The target was an SCP2 domain-containing protein from Noviherbaspirillum cavernae, with the sequence: MASRHTEGNMDQDTIALQQWIQAQTGIKRNAPGLAGIAGRLLLQVNGMQVAVMQIDDGFLELTNDSSDADAVSNFLDVVSIVDFLTGTLNPAVAMLQGKMDANGDLYFTVKTLFGLQVGQPFDPVEFMRENGDA

The starting binder was a nanobody (VHH), with the sequence: QVQLVESGGGLVQAGDSLRLSCAASGLTGSIFLMGWFRQAPGREREFVASIFFSIGLTYGTDSVKGRFAISRDNAKNTMYLQMNSLKPEDTAVYYCAATITYSDGTRKNYWGQGTQVTVSS

In silico complex, binder last:
Amino acid sequence: MASRHTEGNMDQDTIALQQWIQAQTGIKRNAPGLAGIAGRLLLQVNGMQVAVMQIDDGFLELTNDSSDADAVSNFLDVVSIVDFLTGTLNPAVAMLQGKMDANGDLYFTVKTLFGLQVGQPFDPVEFMRENGDA
Amino acid sequence: QVQLVESGGGLVQAGDSLRLSCAASGLTGSIFLMGWFRQAPGREREFVASIFFSIGLTYGTDSVKGRFAISRDNAKNTMYLQMNSLKPEDTAVYYCAATITYSDGTRKNYWGQGTQVTVSS
Repeated sequence: MASRHTEGNMDQDTIALQQWIQAQTGIKRNAPGLAGIAGRLLLQVNGMQVAVMQIDDGFLELTNDSSDADAVSNFLDVVSIVDFLTGTLNPAVAMLQGKMDANGDLYFTVKTLFGLQVGQPFDPVEFMRENGDA
Repeated sequence: QVQLVESGGGLVQAGDSLRLSCAASGLTGSIFLMGWFRQAPGREREFVASIFFSIGLTYGTDSVKGRFAISRDNAKNTMYLQMNSLKPEDTAVYYCAATITYSDGTRKNYWGQGTQVTVSS
């Protein structure tokens, strides 16, 4: 791994997202749409890792650990991943519009991406407070 | 060259049923995902339902839950939308969309021309 990126390789929005995710490390969230699902989903923005989502039977936790993942979901940009996480971007819409791509275990991927749309585990207000004013 | 052709639209009365089809042709890759979207006059295009072709998993928007059913025939590269208990608010142009996966792992997105569904009260 490169030990450091220059400003030209990572924009401020991606850095803000990574910082927010680091602040979430170790916090388990209820994700009722993920009952019966277990595994690790690597989240990327434009090919750059931003988080690994650890899923365990209706609970999820974000981590920066880049170890093994069962699937990878790559988002076009930070707006797309935030809209997906906060429930304002449907995964099927995102894929059909080229805003995201998904690889790895297909059943796990599909169940996870759509299961995250249930119960809205990530609130838009929560993200805006961490990365905005106030 | 990939083409998506919708059919089965028409004018019906509230409470009626329609079955839409979308046939994909000219494929040199495989269908990963297909979906139905709809657009009513003066409104933005909205997601209706989707199906992941290899595993058959489907997802649909809440407003059509219990009334519409999406399905596919892998051998015919065709997706269907069975629309029951139609309401005037279902009036829209219905579009087929597909994501095709190619042998090099790349994916491309395609849209059909749409088919009109009109539901009179």

The site was a largely hydrophobic surface formed by the helical target residues A92, V93, M95, L96, L106, V110 and F114, bordered by N90 in a loop and by D101, A102 and N103 in a strand. In the starting nanobody, L33 and the framework residues F37 and F47 covered the stretch around target A92 to L96, CDR2 lay along the helix bearing target V110, and R107 of CDR3 reached the strand. Residues are numbered sequentially along each chain, not by an antibody scheme. All structures and binding outcomes described here were computed rather than measured.

In trial 1, when S54T+N109T was introduced into the starting design, predicted binding declined. Binder position 54 in CDR2 only grazed target L106, whether serine or threonine. In CDR3, T109 kept the asparagine's contact with target L96 and added a hydrogen bond to its backbone. These contacts did not explain the decline.

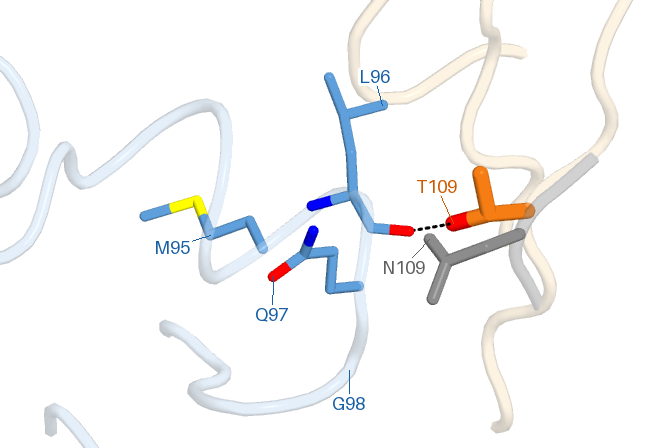
N109T beside target M95, L96, Q97 and G98, with the old side chain in gray, the new one in orange and the target residues in blue. Dashes in these pictures mark polar contacts in a single prediction; the text follows the consensus of the predictions, so the two can differ.

In trial 2, F52Y+Y59V greatly weakened predicted binding. Both original CDR2 rings had rested on target V110 and F114, with F52 also reaching target M95, and the variant could not be placed reliably. A hydroxyl in a nonpolar patch or the loss of the ring at 59 could have been responsible.

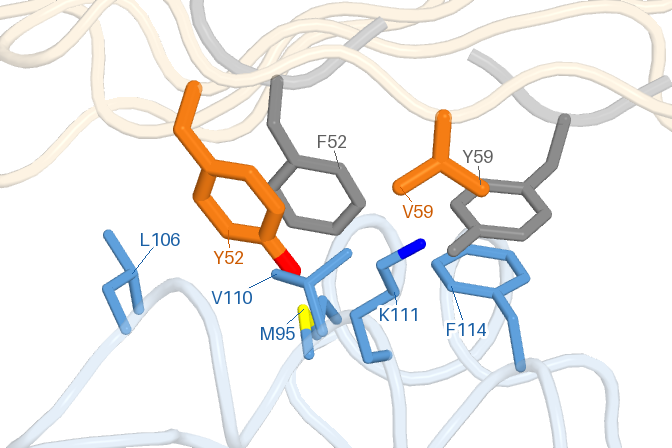
F52Y+Y59V with target M95, L106, V110, K111 and F114.

In trial 3, when F52G was applied, contact with the target was expected to weaken sharply. Glycine removed the side chain that had spanned target M95, V110 and F114, and no dependable complex emerged. This single change suggested that the phenyl ring was an anchor joining the two helical parts of the site.

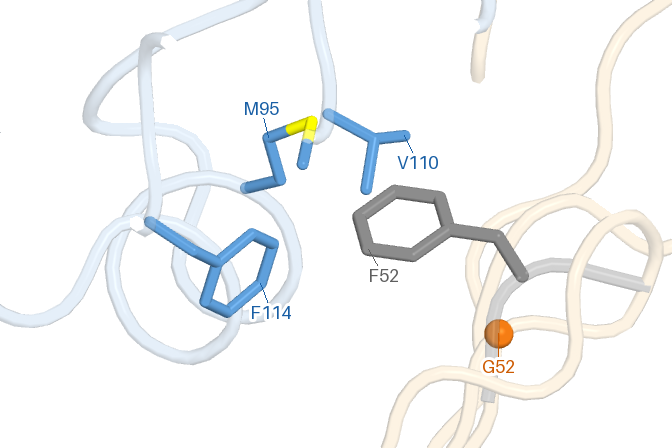
F52G with target M95, V110 and F114.

In trial 4, introducing S54T+N109P lowered predicted binding. Binder T54 remained at the margin of target L106, while P109 lay against target L96, now joined by binder T99. In CDR2, however, L57 lost target K111 and Y59 lost target V110. Proline's constrained backbone may have shifted the binder, although its effect was not separated from that of S54T.

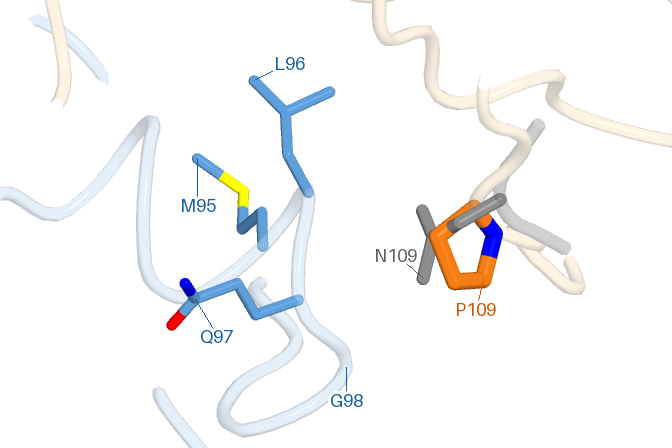
N109P with target M95, L96, Q97 and G98.

In trial 5, S50T+F52M weakened modelled binding by a large margin. Binder T50 met target A92 more fully than serine had, but M52 retained only target V110 and F114, giving up M95. Nearby, binder I55 lost target L106, and both I55 and L57 lost target V110. A flexible methionine may have supported CDR2 less well than a flat ring.

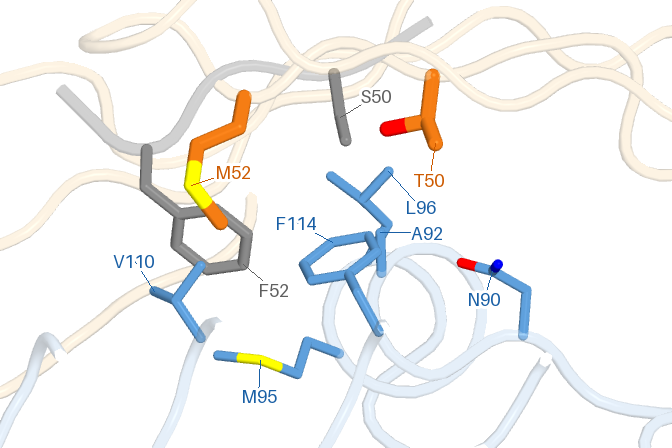
S50T+F52M with target A92, M95, V110 and F114.

In trial 6, with I55W+A98R applied, binding was predicted to be much weaker. Binder I55 had fitted against target L106, Y107 and V110, whereas A98 in CDR3 had only brushed target L96. The variant had no convincing bound arrangement. Both replacements were much larger, and one was charged, so crowding or a charge near nonpolar surface was a plausible cause.

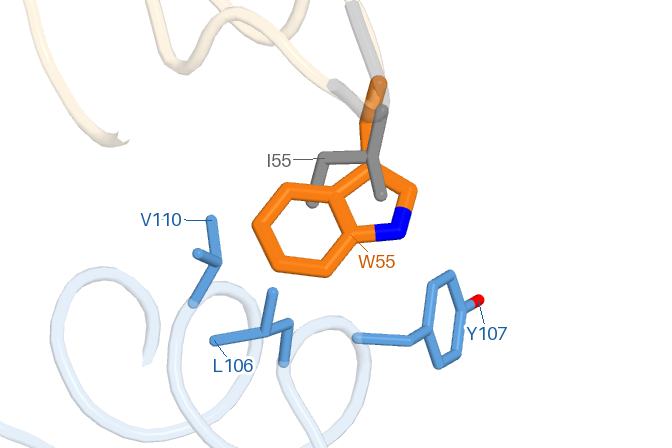
I55W with target L106, Y107 and V110.

In trial 7, when G35N was introduced, predicted binding fell steeply. Binder G35 in CDR1 had made only marginal contact with target L96, yet its replacement left the binding mode uncertain. There was probably little room for a side chain here, particularly a polar amide next to the target's leucine.

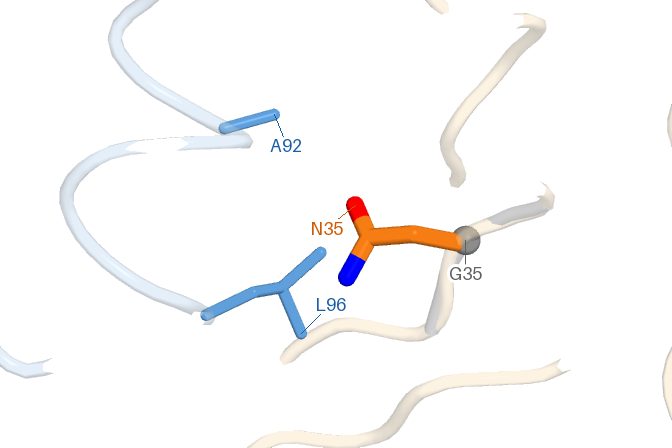
G35N laid onto the earlier design's pose, with target A92 and L96.

In trial 8, F52Q severely weakened computed binding. A polar amide replaced the ring that had covered target M95, V110 and F114, and the variant could not be positioned with confidence. Together with F52G, this implied that the patch required a substantial nonpolar partner.

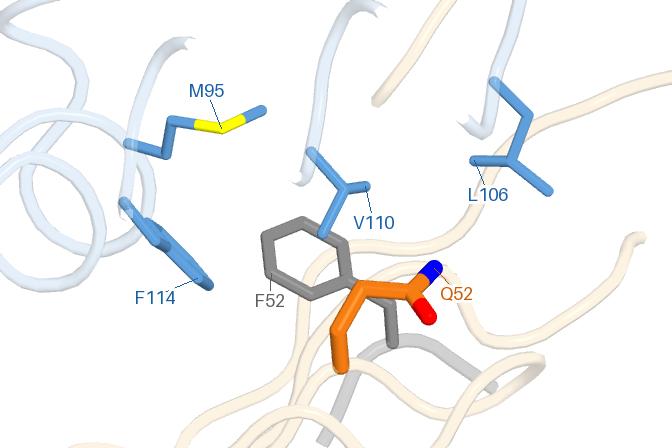
F52Q with target M95, L106, V110 and F114.

In trial 9, applying F32V+Y59R was expected to weaken contact with the target greatly. Binder F32 in CDR1 had lain on target M95 and L106, and Y59 on target V110 and F114. No reliable complex was obtained. Losing two aromatic rings probably cost hydrophobic contact, but neither change was isolated. The starting design remained the running best.

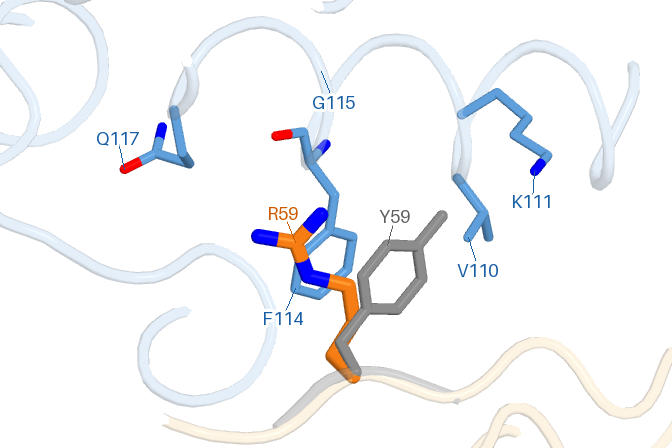
Y59R laid onto the earlier design's pose, with target V110, K111, F114, G115 and Q117.

In trial 10, when L57F was introduced, predicted binding improved. The CDR2 leucine had contacted target Y107, V110 and K111, whereas phenylalanine settled on V110 and F114. Binder Y59 meanwhile exchanged its contact with target V110 for one with N90. The gain plausibly came from pairing the new ring with that of target F114. L57F was carried forward.

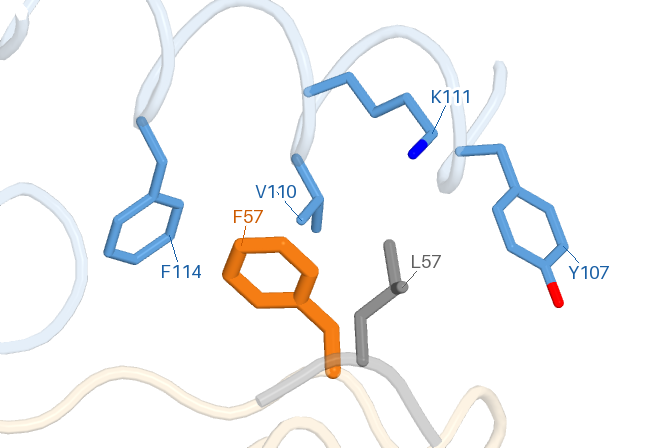
L57F with target Y107, V110, K111 and F114.

In trial 11, L33A+I55P left predicted binding far weaker than that of the new running best. Binder L33 in CDR1 had covered target A92, M95 and L96, and I55 had rested on the helix bearing target L106 and V110. The variant's placement was unresolved. Alanine removed most of one hydrophobic side chain and proline may have distorted CDR2, so either could have contributed.

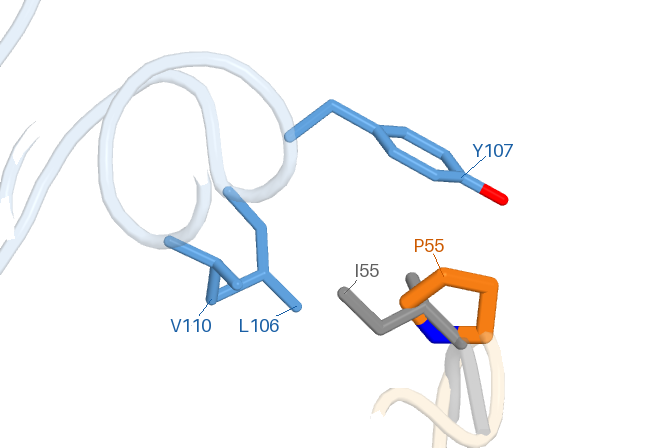
I55P laid onto the earlier design's pose, with target L106, Y107 and V110.

In trial 12, when F32W+T99L was applied, contact with the target was predicted to weaken. Binder W32 kept target L106 but lost M95, which L99 in CDR3 now engaged more closely than threonine had. Binder N109 also gained a hydrogen bond to the backbone of target L96. The larger side chains may have fitted less well, but the contacts gave no clear reason.

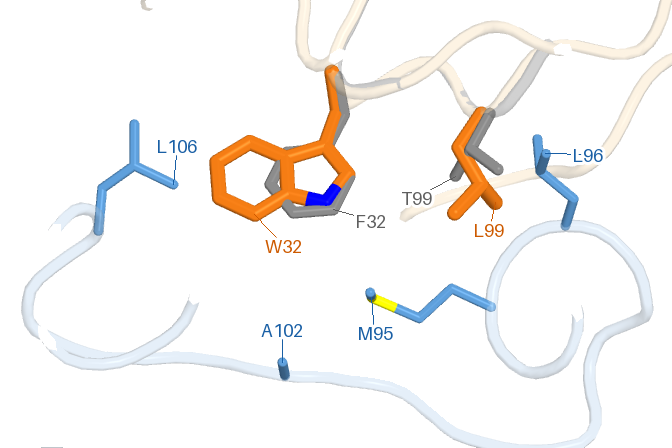
F32W+T99L with target M95, L96, A102 and L106.

In trial 13, on introduction of L33E+S54N, modelled binding declined. Binder E33 stayed against target A92 and L96 but lost M95, and N54 remained peripheral to target L106. Binder F52 traded target V110 for A92, while hydrogen bonds appeared from binder Y59 to target N90 and from binder T99 to the backbone of target M95. The cost of placing a carboxylate on nonpolar surface may have outweighed those bonds.

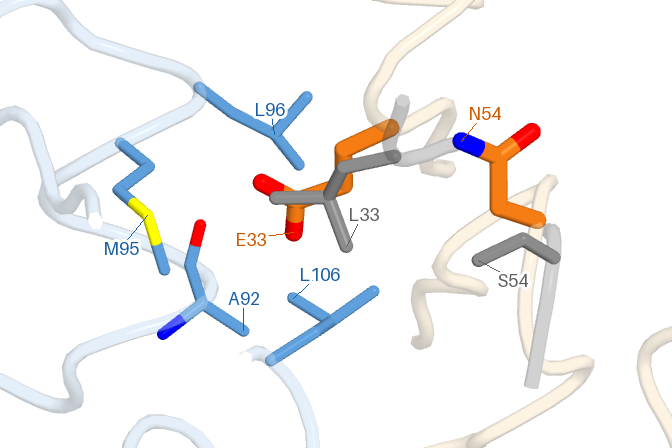
L33E+S54N with target A92, M95, L96 and L106.

In trial 14, T99V+R107K strengthened predicted binding. Binder T99 had only skimmed target M95 and L96, whereas valine, similar in shape but nonpolar, sat against L96. Binder K107 preserved arginine's salt bridge to target D101 and hydrogen bond to the A102 backbone, and added close contact with D101 and a hydrogen bond to N103. Binder N109 also gained hydrogen bonds to the backbone of target M95 and L96. Either CDR3 change could have improved the fit, and both were carried forward with L57F.

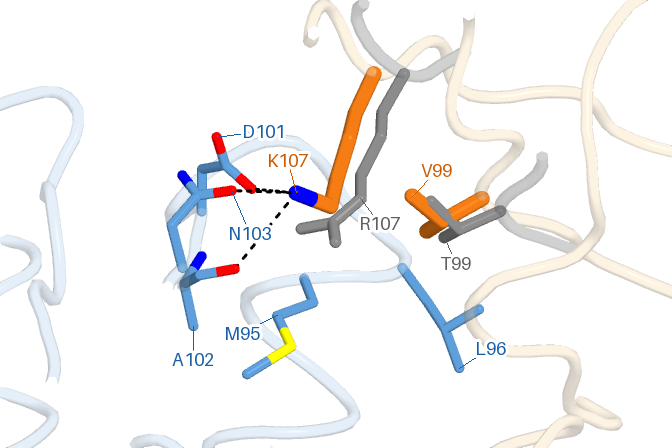
T99V+R107K with target M95, L96, D101, A102 and N103.

In trial 15, when I55F+N109P was applied, binding was expected to weaken sharply. Binder F55 still touched target L106 and V110, though not Y107. Proline, which has no hydrogen bond donor, lost both bonds from binder 109 to the backbone of target M95 and L96. Binder K107 also sat less closely on target D101, although F32 and V99 gained contact with target M95. The lost bonds were a likely factor, but a cost from the ring at 55 could not be excluded.

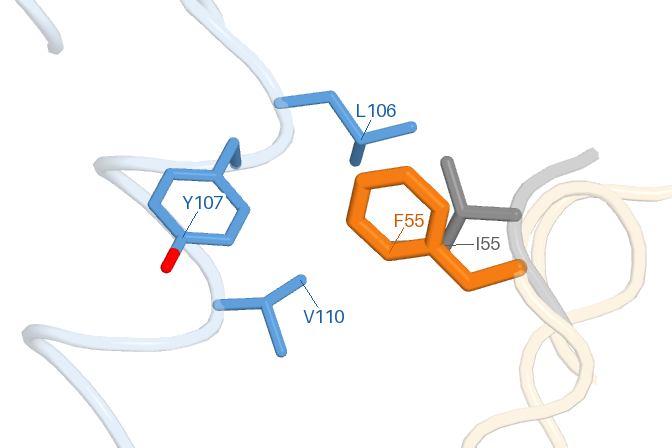
I55F with target L106, Y107 and V110.

In trial 16, when F32Y+Y59D was introduced into the running best, predicted binding improved. Binder Y32 lay on target L106 as phenylalanine had. D59 kept contact with target F114 and formed a hydrogen bond to N90, which tyrosine had simply rested against. Binder A97 and V99 gained contacts with target L96 and M95, respectively. A short carboxylate may have suited the amide at this polar edge, although the changes were not tested separately. Both were kept.

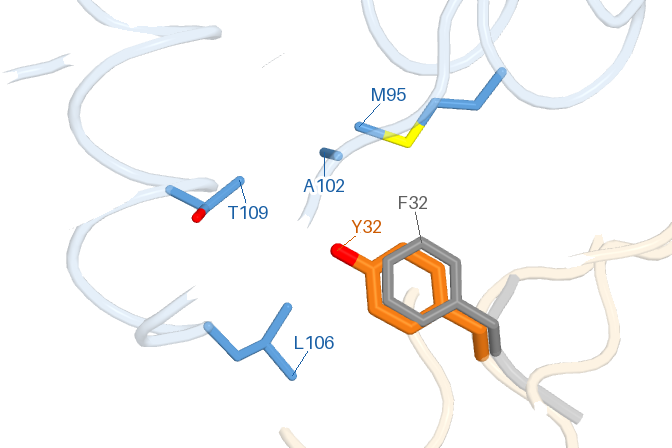
F32Y with target M95, A102, L106 and T109.

The best design overall carried F32Y+L57F+Y59D+T99V+R107K. It had a confidently modelled interface and was predicted to bind far better than the starting nanobody. Its sequence was: QVQLVESGGGLVQAGDSLRLSCAASGLTGSIYLMGWFRQAPGREREFVASIFFSIGFTDGTDSVKGRFAISRDNAKNTMYLQMNSLKPEDTAVYYCAAVITYSDGTKKNYWGQGTQVTVSS

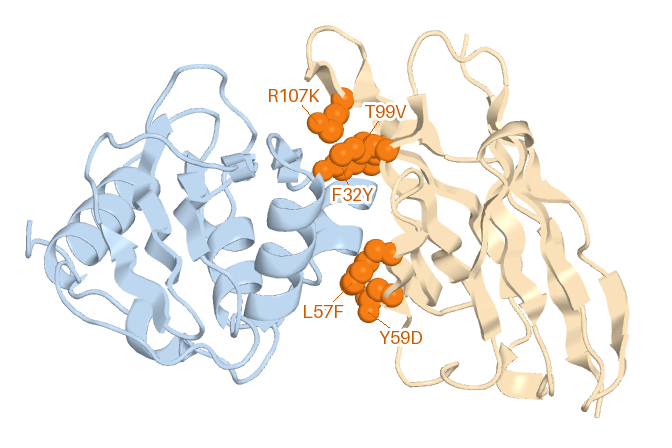
The whole final complex, with the target in pale blue, the binder in pale orange and the side chains that differ from the start as orange spheres.

Overall, the predictions favored a hydrophobic centre with polar partners at its edges. Binder F52 spanned target M95, V110 and F114, supported by a second phenyl ring at 57, with I55 and Y32 on target L106. Nonpolar binder residues L33, F37, A97 and V99 surrounded target L96, and F47 covered target V93, although positions 37, 47 and 97 were never varied. At the rim, the favored design paired binder K107 with target D101 to N103, binder D59 with target N90, and the amide of binder N109 with the backbone of target M95 and L96.

The predictions argued most directly against replacing binder F52 or putting asparagine at G35. On the less direct evidence of paired changes, they also disfavored a small or charged residue at binder position 33, proline or a bulky ring at 55, and threonine or proline at 109. Extra hydrogen bonds did not by themselves ensure better predicted binding, and the favored designs added them while keeping the hydrophobic centre covered.